Mutating a helical minibinder against a Novosphingobium MPN domain protein

The binder covered a largely helical surface near the N-terminus of an MPN domain-containing protein from an unclassified Novosphingobium, where nonpolar side chains were bordered by polar and charged ones. The binder had 64 residues and presented two helices to this surface. All structures were predicted, and every outcome came from a computed assessment of their interfaces, with nothing measured.

Target sequence: MLAASDRQILEACGHLNEVGSMIVGARALVLASLQEAVTRTKVDPDDANFTNYLSLKLGGRPHEELHAIFVDHAGGFIAEELISIGGTGRVDAKVSVIIRRSIELAASGFYLVHNHPSKCPNPSPDDVRATRQISSVARALEIDLIDHFVIAGRRVVSMRGLDLL

Starting binder, the first lead: DLEEEEAEVVDEIMDVIEKLIRLVFRDRNGGDHARTLRDIDDAVDELRSLLRRFVRIRAERAQQ

Here is the predicted structure of the unmutated complex.
């Protein structure tokens, strides 16, 4: 899927003003509806609307972003928070933020989600190692890292689905 | 079921949006601009139809 920002789409349409507005409006409408569904009920990673939400939200971002989706014991959505921007940064700093927020939110578990601007959804060895470190610390505190999704365009890859966790 | 129908419609909407983006960004070759505009018009009609279905499905689910 070609990921493009609203501005890129409107600029490319030029003289086709209403086409550009329709594309941007349709994306915004679908994203808002999917976000409402994800945040109002239980987070269900097997629901196509959940993976569509992630890809529509993150698939076109120009920089790597790591987000956490915190859930309660019943899998109910608590919060989605940006953990870091960029592919760098210390893993222990990321762990500290995730654990602090988990405790403050009384979360029993969380999902991790990040995008690859390169459009390759395969987790890197560094991604896997960092995720396992986060999972290990969280597990010691009885907080469950449920899965880690990698987003590239419309492609969504589950690390647990690949037996990497 | 409405949940499955919604997911199918969302997928179709995203496919049509991707097609529209490709058509808009595509470089013109050999004066085929008129064909590209017709393809855009057809995809816009498809998107409009899918958006009506999406809104209907969401309204029906909200009543459940």
């Amino acid at each position: 899927m070609l990921a493009a920002s609203d501005r890129q789409i409107l600029e490319a349409c030029g003289h086709l003003n209403e086409v550009g507005s329709m594309i941007v409006g349709a994306r915004a409408l679908v994203l808002a509806s999917l976000q409402e569904a994800v945040t109002r009920t239980k987070v269900d990673p097997d629901d196509a609307n959940f993976t569509n939400y992630l890809s529509l939200k993150l698939g076109g971002r120009p920089h790597e972003e790591l987000h956490a989706i915190f859930v309660d014991h019943a899998g109910g959505f608590i919060a989605e928070e940006l953990i870091s921007i960029g592919g760098t940064g210390r893993v222990d700093a990321k762990v500290s933020v995730i654990i602090r927020r988990s405790i403050e939110l009384a979360a029993s578990g969380f999902y991790l989600v990040h995008n690859h601007p390169s459009k390759c959804p395969n987790p890197s060895p560094d991604d896997v190692r960092a995720t396992r470190q986060i999972s290990s610390v969280a597990r010691a505190l009885e907080i469950d890292l449920i899965d880690h999704f990698v987003i590239a365009g419309r492609r969504v890859v589950s690390m647990r689905g690949l037996d990497l966790l | 079921d409405l949940e499955e129908e919604e997911a199918e419609v969302v997928d179709e909407i995203m496919d049509v949006i991707e097609k529209l983006i490709r058509l808009v960004f595509r470089d013109r070759n050999g004066g085929d601009h008129a064909r590209t505009l017709r393809d855009i018009d057809d995809a816009v009609d498809e998107l409009r139809s899918l958006l009506r279905r999406f809104v209907r499905i969401r309204a029906e689910r909200a009543q459940q």

Target residues are marked as such below, and all others are the binder's.

1. The first design combined L20M, V24F and R58Q. In helix 1, L20 had contacted target I23, and V24 target A12 and C13. In helix 2, R58 had hydrogen-bonded to target S33 and paired with target E36. The design scored below the starting binder. No reliable complex emerged, so crowding by phenylalanine and loss of the charge pair were only possible explanations.

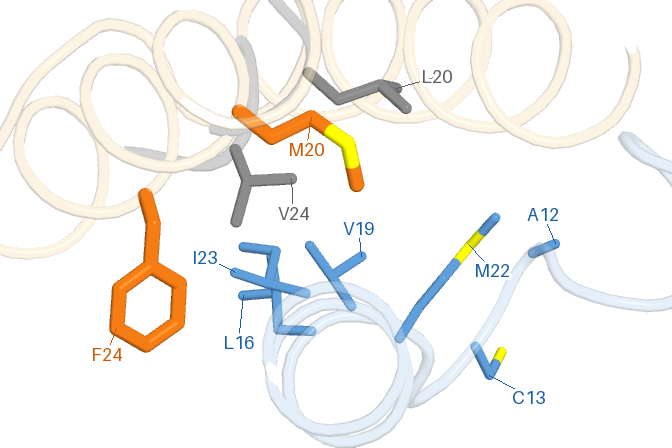
V24F and L20M near target A12, C13 and I23, with old side chains gray, new ones orange and target residues blue. Only one of the repeated predictions is pictured each time, with dashes for its possible hydrogen bonds; the text counts only contacts that most of the models share.

2. A7V, V24L and V44A came next. A7 had grazed target A48 and N52, V24 had met target A12 and C13, and V44 had rested against target M22. Predicted to bind better, this design became the current lead. V7 reached target A48, L24 kept target C13, A44 drew back from target M22, and F54 gained target L29. Improved nonpolar fit was plausible, though no mutation could be credited alone.

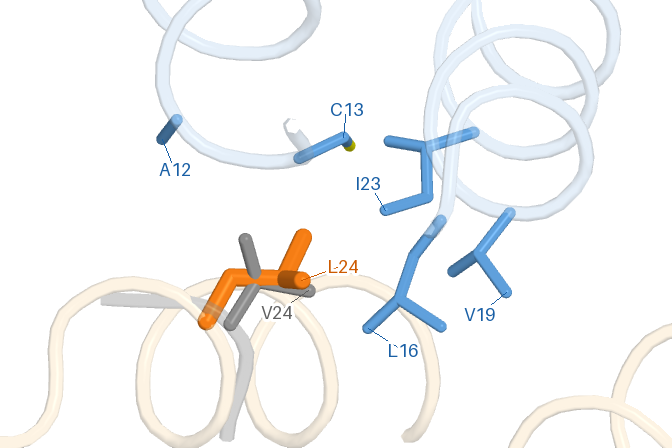
V24L beside target A12, C13 and L16.

3. R48A shortened a helix 2 side chain that had lain against target M22. It scored below the current lead. Alanine scarcely reached the methionine, suggesting that arginine's long aliphatic stem had provided useful cover.

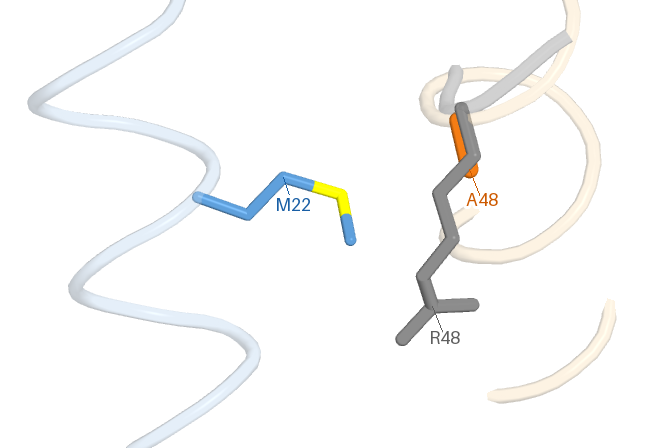
R48A beside target M22.

4. D15L, L47A and R48M were tested together. D15 had formed a salt bridge with target R154, L47 had contacted target M22 and A26, and R48 had also met target M22. Predicted binding was far worse, and the binder's placement became uncertain. Losing a charge pair and shrinking a central side chain could both have contributed.

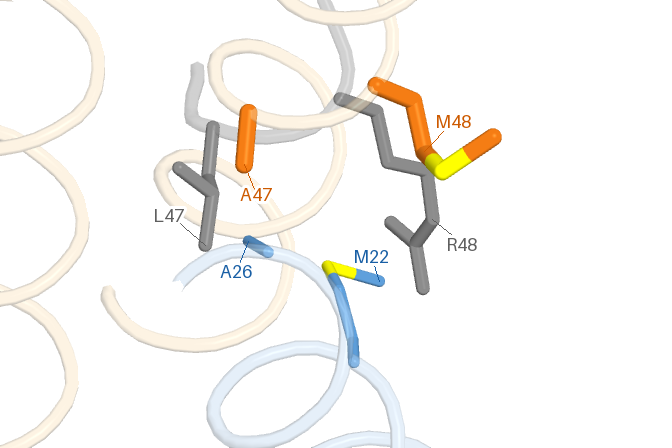
L47A and R48M near target M22 and A26.

5. E18N replaced another salt-bridge partner of target R154, while L47F altered the leucine over target M22 and A26. This design fell far below the current lead, with no dependable binding arrangement. Together with design 4, it hinted that leucine was the appropriate size at 47, although both tests had also removed an acid.

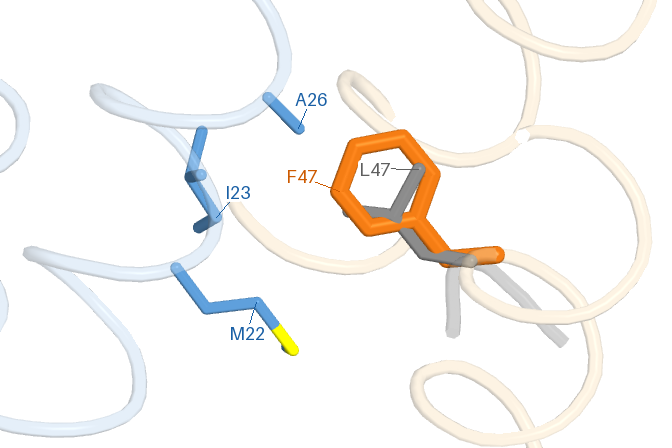
L47F near target M22, I23 and A26.

6. E3D shortened an acid near the like-charged target D47, and I40V trimmed a side chain touching target V19. The pair was predicted to bind worse. D3 made no persistent contact and V40 still met target V19, so the contacts offered no clear explanation.

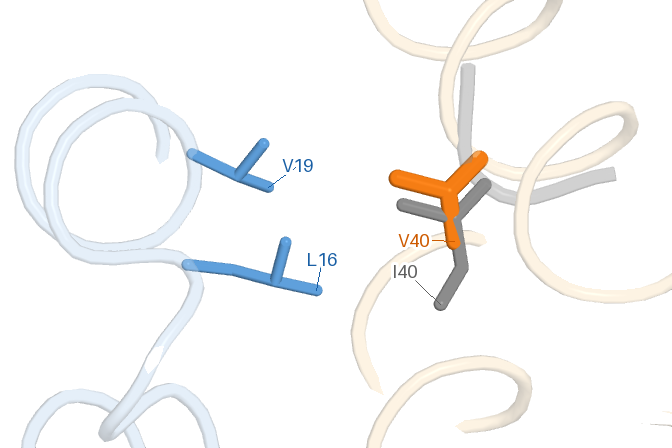
I40V beside target L16 and V19.

7. I13W and A44I changed one position in each helix. I13 had sat against target V30, and A44 at the edge of target M22. The score dropped far below that of the current lead, and the complex could not be modelled with confidence. Either larger side chain might have kept the helices from seating.

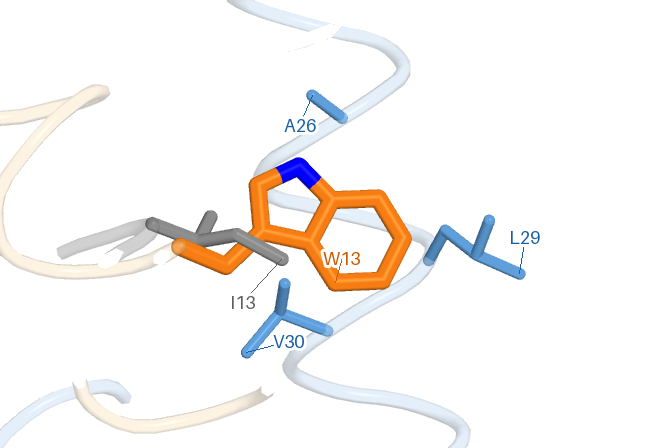
I13W near target A26, L29 and V30.

8. M14F put a ring in place of the methionine contacting target N52 and R154. It was predicted to bind worse. F14 kept target R154 but exchanged target N52 for target L56, while L24, F54 and R58 gained contacts. Despite those gains, flexible methionine apparently suited this partly polar site better.

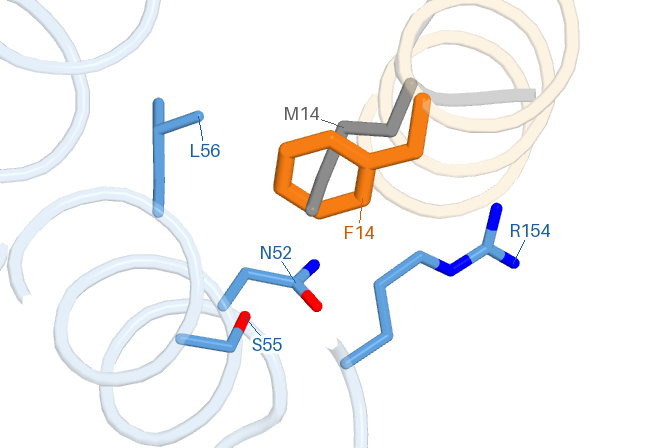
M14F among target N52, L56 and R154.

9. D11Y was paired with L24N. D11 had formed a salt bridge with target R154, and L24 had touched target C13. The design scored far below the current lead. Y11 hydrogen-bonded to target N49 and N52, N24 stayed by target C13, and E3 paired with target R40. However, M14 and D15 both lost target R154, and E6 approached the like-charged target E36. These shifts, or a polar amide in a nonpolar patch, could have been costly.

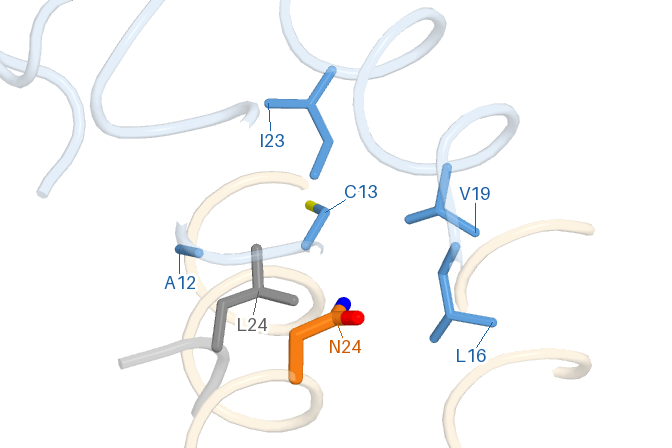
L24N beside target A12, C13 and L16.

10. E3Q neutralized the acid near target D47, and F25Y added a hydroxyl to the ring against target A12. The design scored level with the current lead and was not kept. Q3 only brushed target D47, Y25 retained target A12, and L24 gained target L16. The possible repulsion at position 3 seemed to matter little.

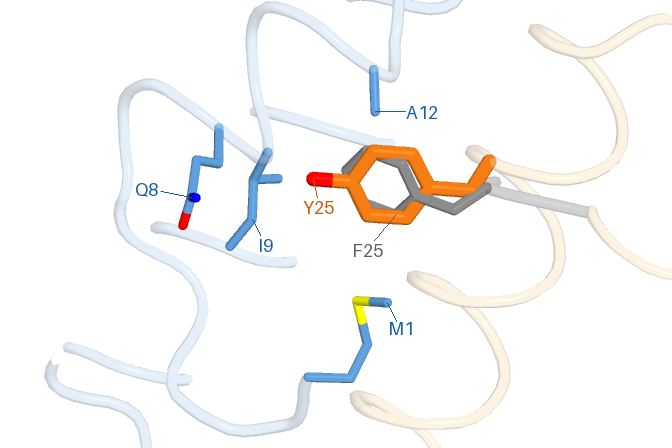
F25Y near target Q8, I9 and A12.

11. E18R reversed the charge of a residue paired with target R154. Predicted binding was worse. R18 lay against that same arginine, and L51 gained target M22. Replacing attraction with repulsion was the likely cost.

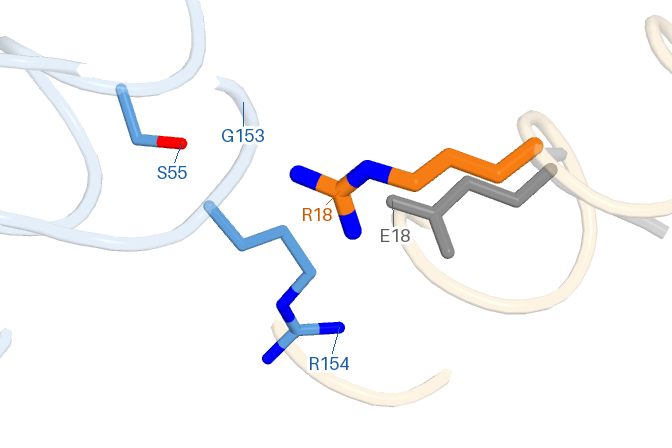
E18R beside target R154.

12. D11E added one methylene to the aspartate that had paired with target R154. This design scored above the current lead and replaced it. E11 hydrogen-bonded to target N52 instead. The extra reach probably let the carboxylate find a better-placed partner, while D15 remained available to target R154.

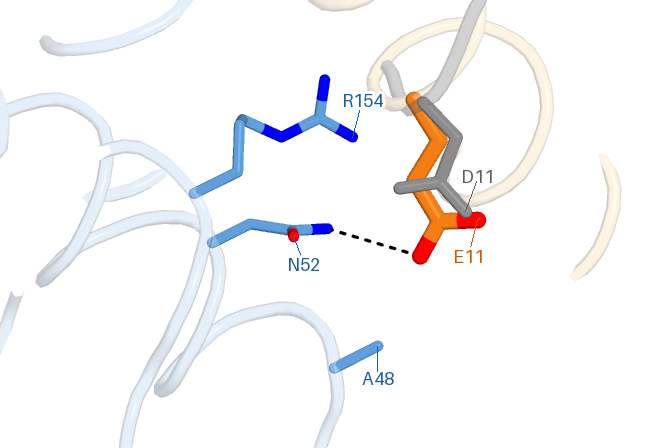
D11E near target A48, N52 and R154.

13. I17F and F54M followed. I17 had nestled among target I23, A26 and R27, and F54 had covered target L29 and S33. The design was predicted to bind far worse. F17 kept its neighbors and added target L56, whereas M54 moved to target V30. The new ring at 17 may have been too bulky, or the old ring at 54 may have been needed.

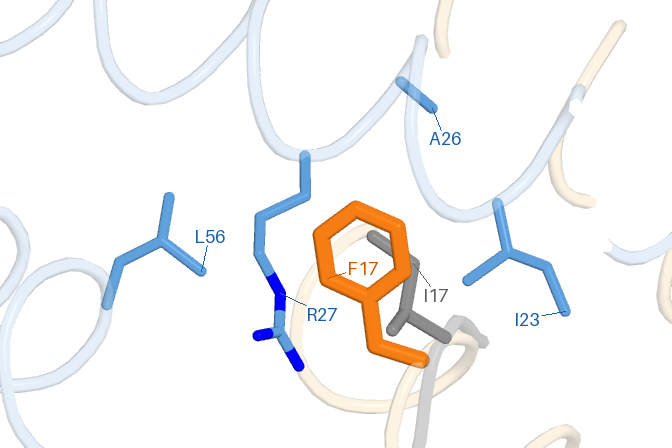
I17F among target I23, A26, R27 and L56.

14. D15Q neutralized a partner of target R154, and F54Y modified the ring on target L29 and S33. The result was a score below the current lead. Q15 hardly reached the arginine. Y54 kept its contacts and hydrogen-bonded to target S33, but R58 lost its own bond to that serine and V10 lost target V30. An exchanged hydrogen bond probably could not repay these losses.

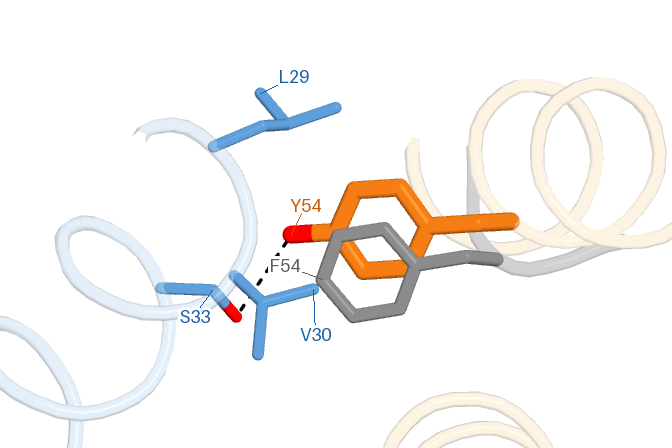
F54Y beside target L29, V30 and S33.

15. L20P, I21S and R22Y changed consecutive helix 1 residues. L20 had touched target I23, I21 had met target L2, A4 and I9, and R22 had no regular partner. Predicted binding was about unchanged, and the current lead stayed. P20 kept target I23, S21 and Y22 made no lasting contact, and L24 and F25 lost target C13 and A12. New contacts from D41 to target H15 and from A44 to target V19 may have compensated, as may R61 leaving target R40. The tolerance was surprising, since proline usually disrupts helices.

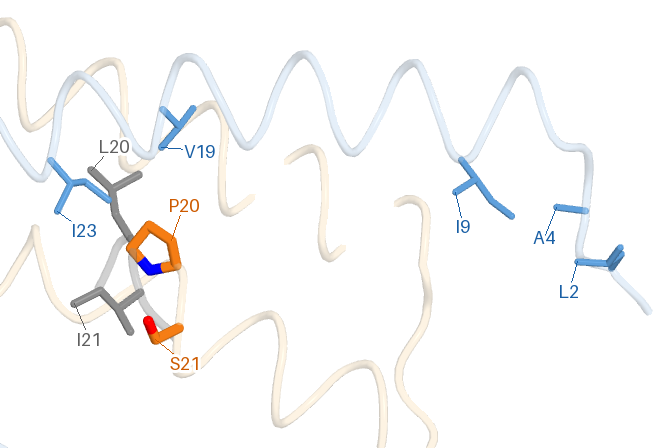
I21S and L20P near target L2, A4, I9 and I23.

16. V10I enlarged the side chain against target V30 and L34, and V55G changed a helix 2 residue with no consistent target contact. The design was predicted to bind better and became the current lead. I10 kept the same partners, G55 stayed clear of the target, and F54 lost target S33. Isoleucine may have filled the nonpolar site more fully, though an indirect effect of glycine could not be excluded.

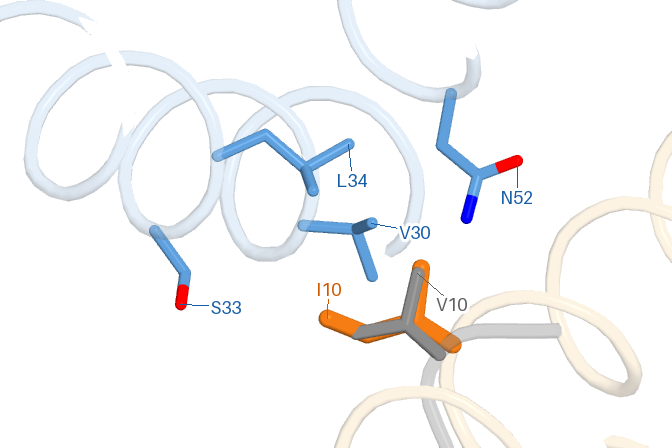
V10I beside target V30 and L34.

17. E11H and I17Y replaced a hydrogen-bond partner of target N52 and a residue contacting target A26 and R27. This design scored far below the current lead. H11 only skimmed target N52 and R154, while Y17 contacted target I9, I23 and R27. Residues 18, 21 and 22 gained contacts, but M14 lost target L56 and I40 lost target V19. As in design 13, a ring at 17 might have displaced the binder, and the lost hydrogen bond could have added to the cost.

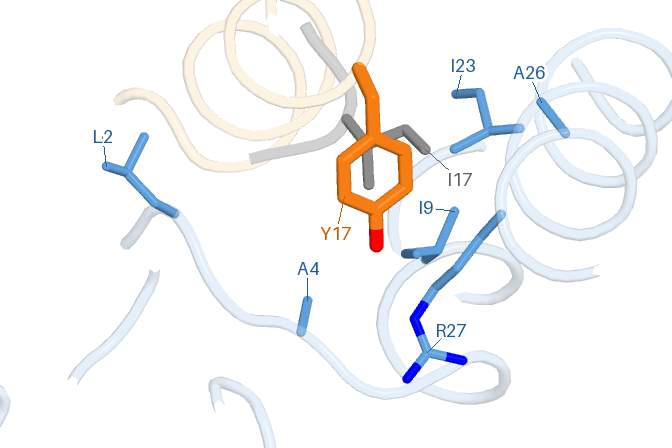
I17Y among target I9, I23, A26 and R27.

18. E6R and D27H removed two helix 1 acids. E6 had hydrogen-bonded to target S33, while D27 had no stable partner. Scoring above the current lead, this design took its place. R6 bonded to the side chain and backbone of target S33 and to target N49, and H27 lightly touched target H15 and L16. E3 also bonded to target N49 and L51 gained target M22, although R58 lost its salt bridge to target E36. Arginine's reach and hydrogen-bond donors offered a likely explanation, but it was not tested alone.

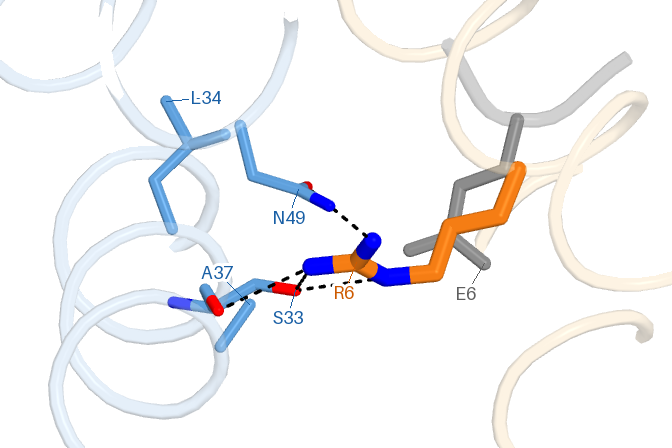
E6R near target S33, L34 and N49.

19. E18D shortened an acid that by then rested on target M1, and T36I changed a helix 2 residue outside the interface. The design scored about the same as the current lead and was not adopted. D18 kept target M1 and hydrogen-bonded to the backbone of target L2, while I36 found no partner. Either acid seemed acceptable here.

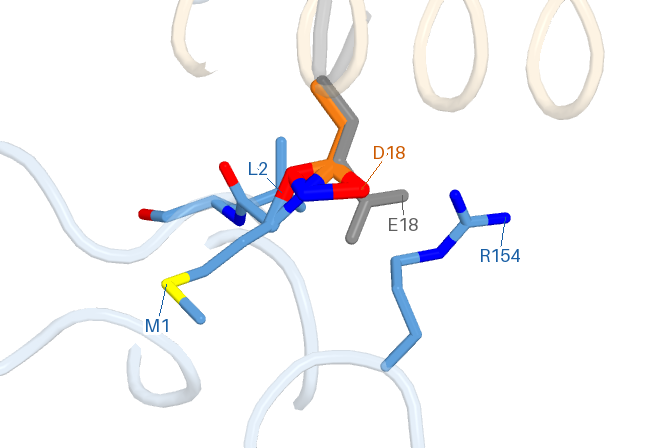
E18D near target M1, L2 and R154.

Design 18 was the best overall, with a confidently modelled interface and far better predicted binding than the start. It carried E6R, A7V, V10I, D11E, V24L, D27H, V44A and V55G.

Final binder: DLEEERVEVIEEIMDVIEKLIRLLFRHRNGGDHARTLRDIDDAADELRSLLRRFGRIRAERAQQ

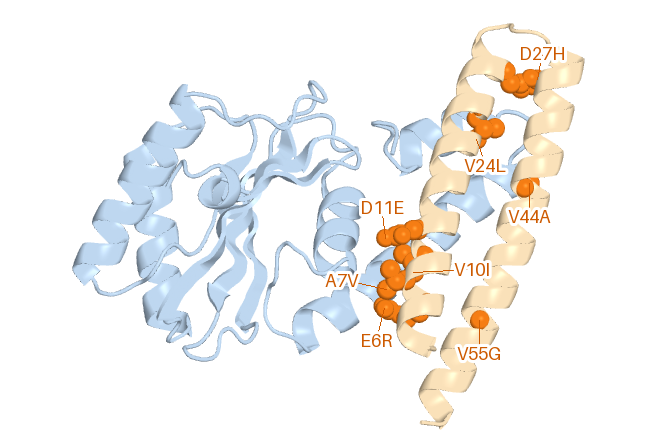
The final complex, with the target pale blue, the binder pale orange and side chains that differ from the start as orange spheres.

The predictions favored medium-sized nonpolar side chains along helix 1: isoleucine at 10 and 13 over target V30, isoleucine at 17 by target A26 and R27, methionine at 14 by target N52, L56 and R154, and leucine at 24 on target C13. On helix 2, they favored I40 against target V19, a small residue at 44, L47 and the long stem of R48 around target M22, and F54 on target L29. At the polar rim, the preferred set was arginine at 6 for target S33 and N49, glutamate at 11 for target N52, aspartate at 15 for target R154, and either acid at 18.

The predictions argued against phenylalanine at 14, arginine at 18 and alanine at 48, each tested alone. Rings at 11, 13, 17, 24 or 47 and loss of the acid at 15 also accompanied worse predicted binding, but only alongside other mutations, so those cautions were less certain.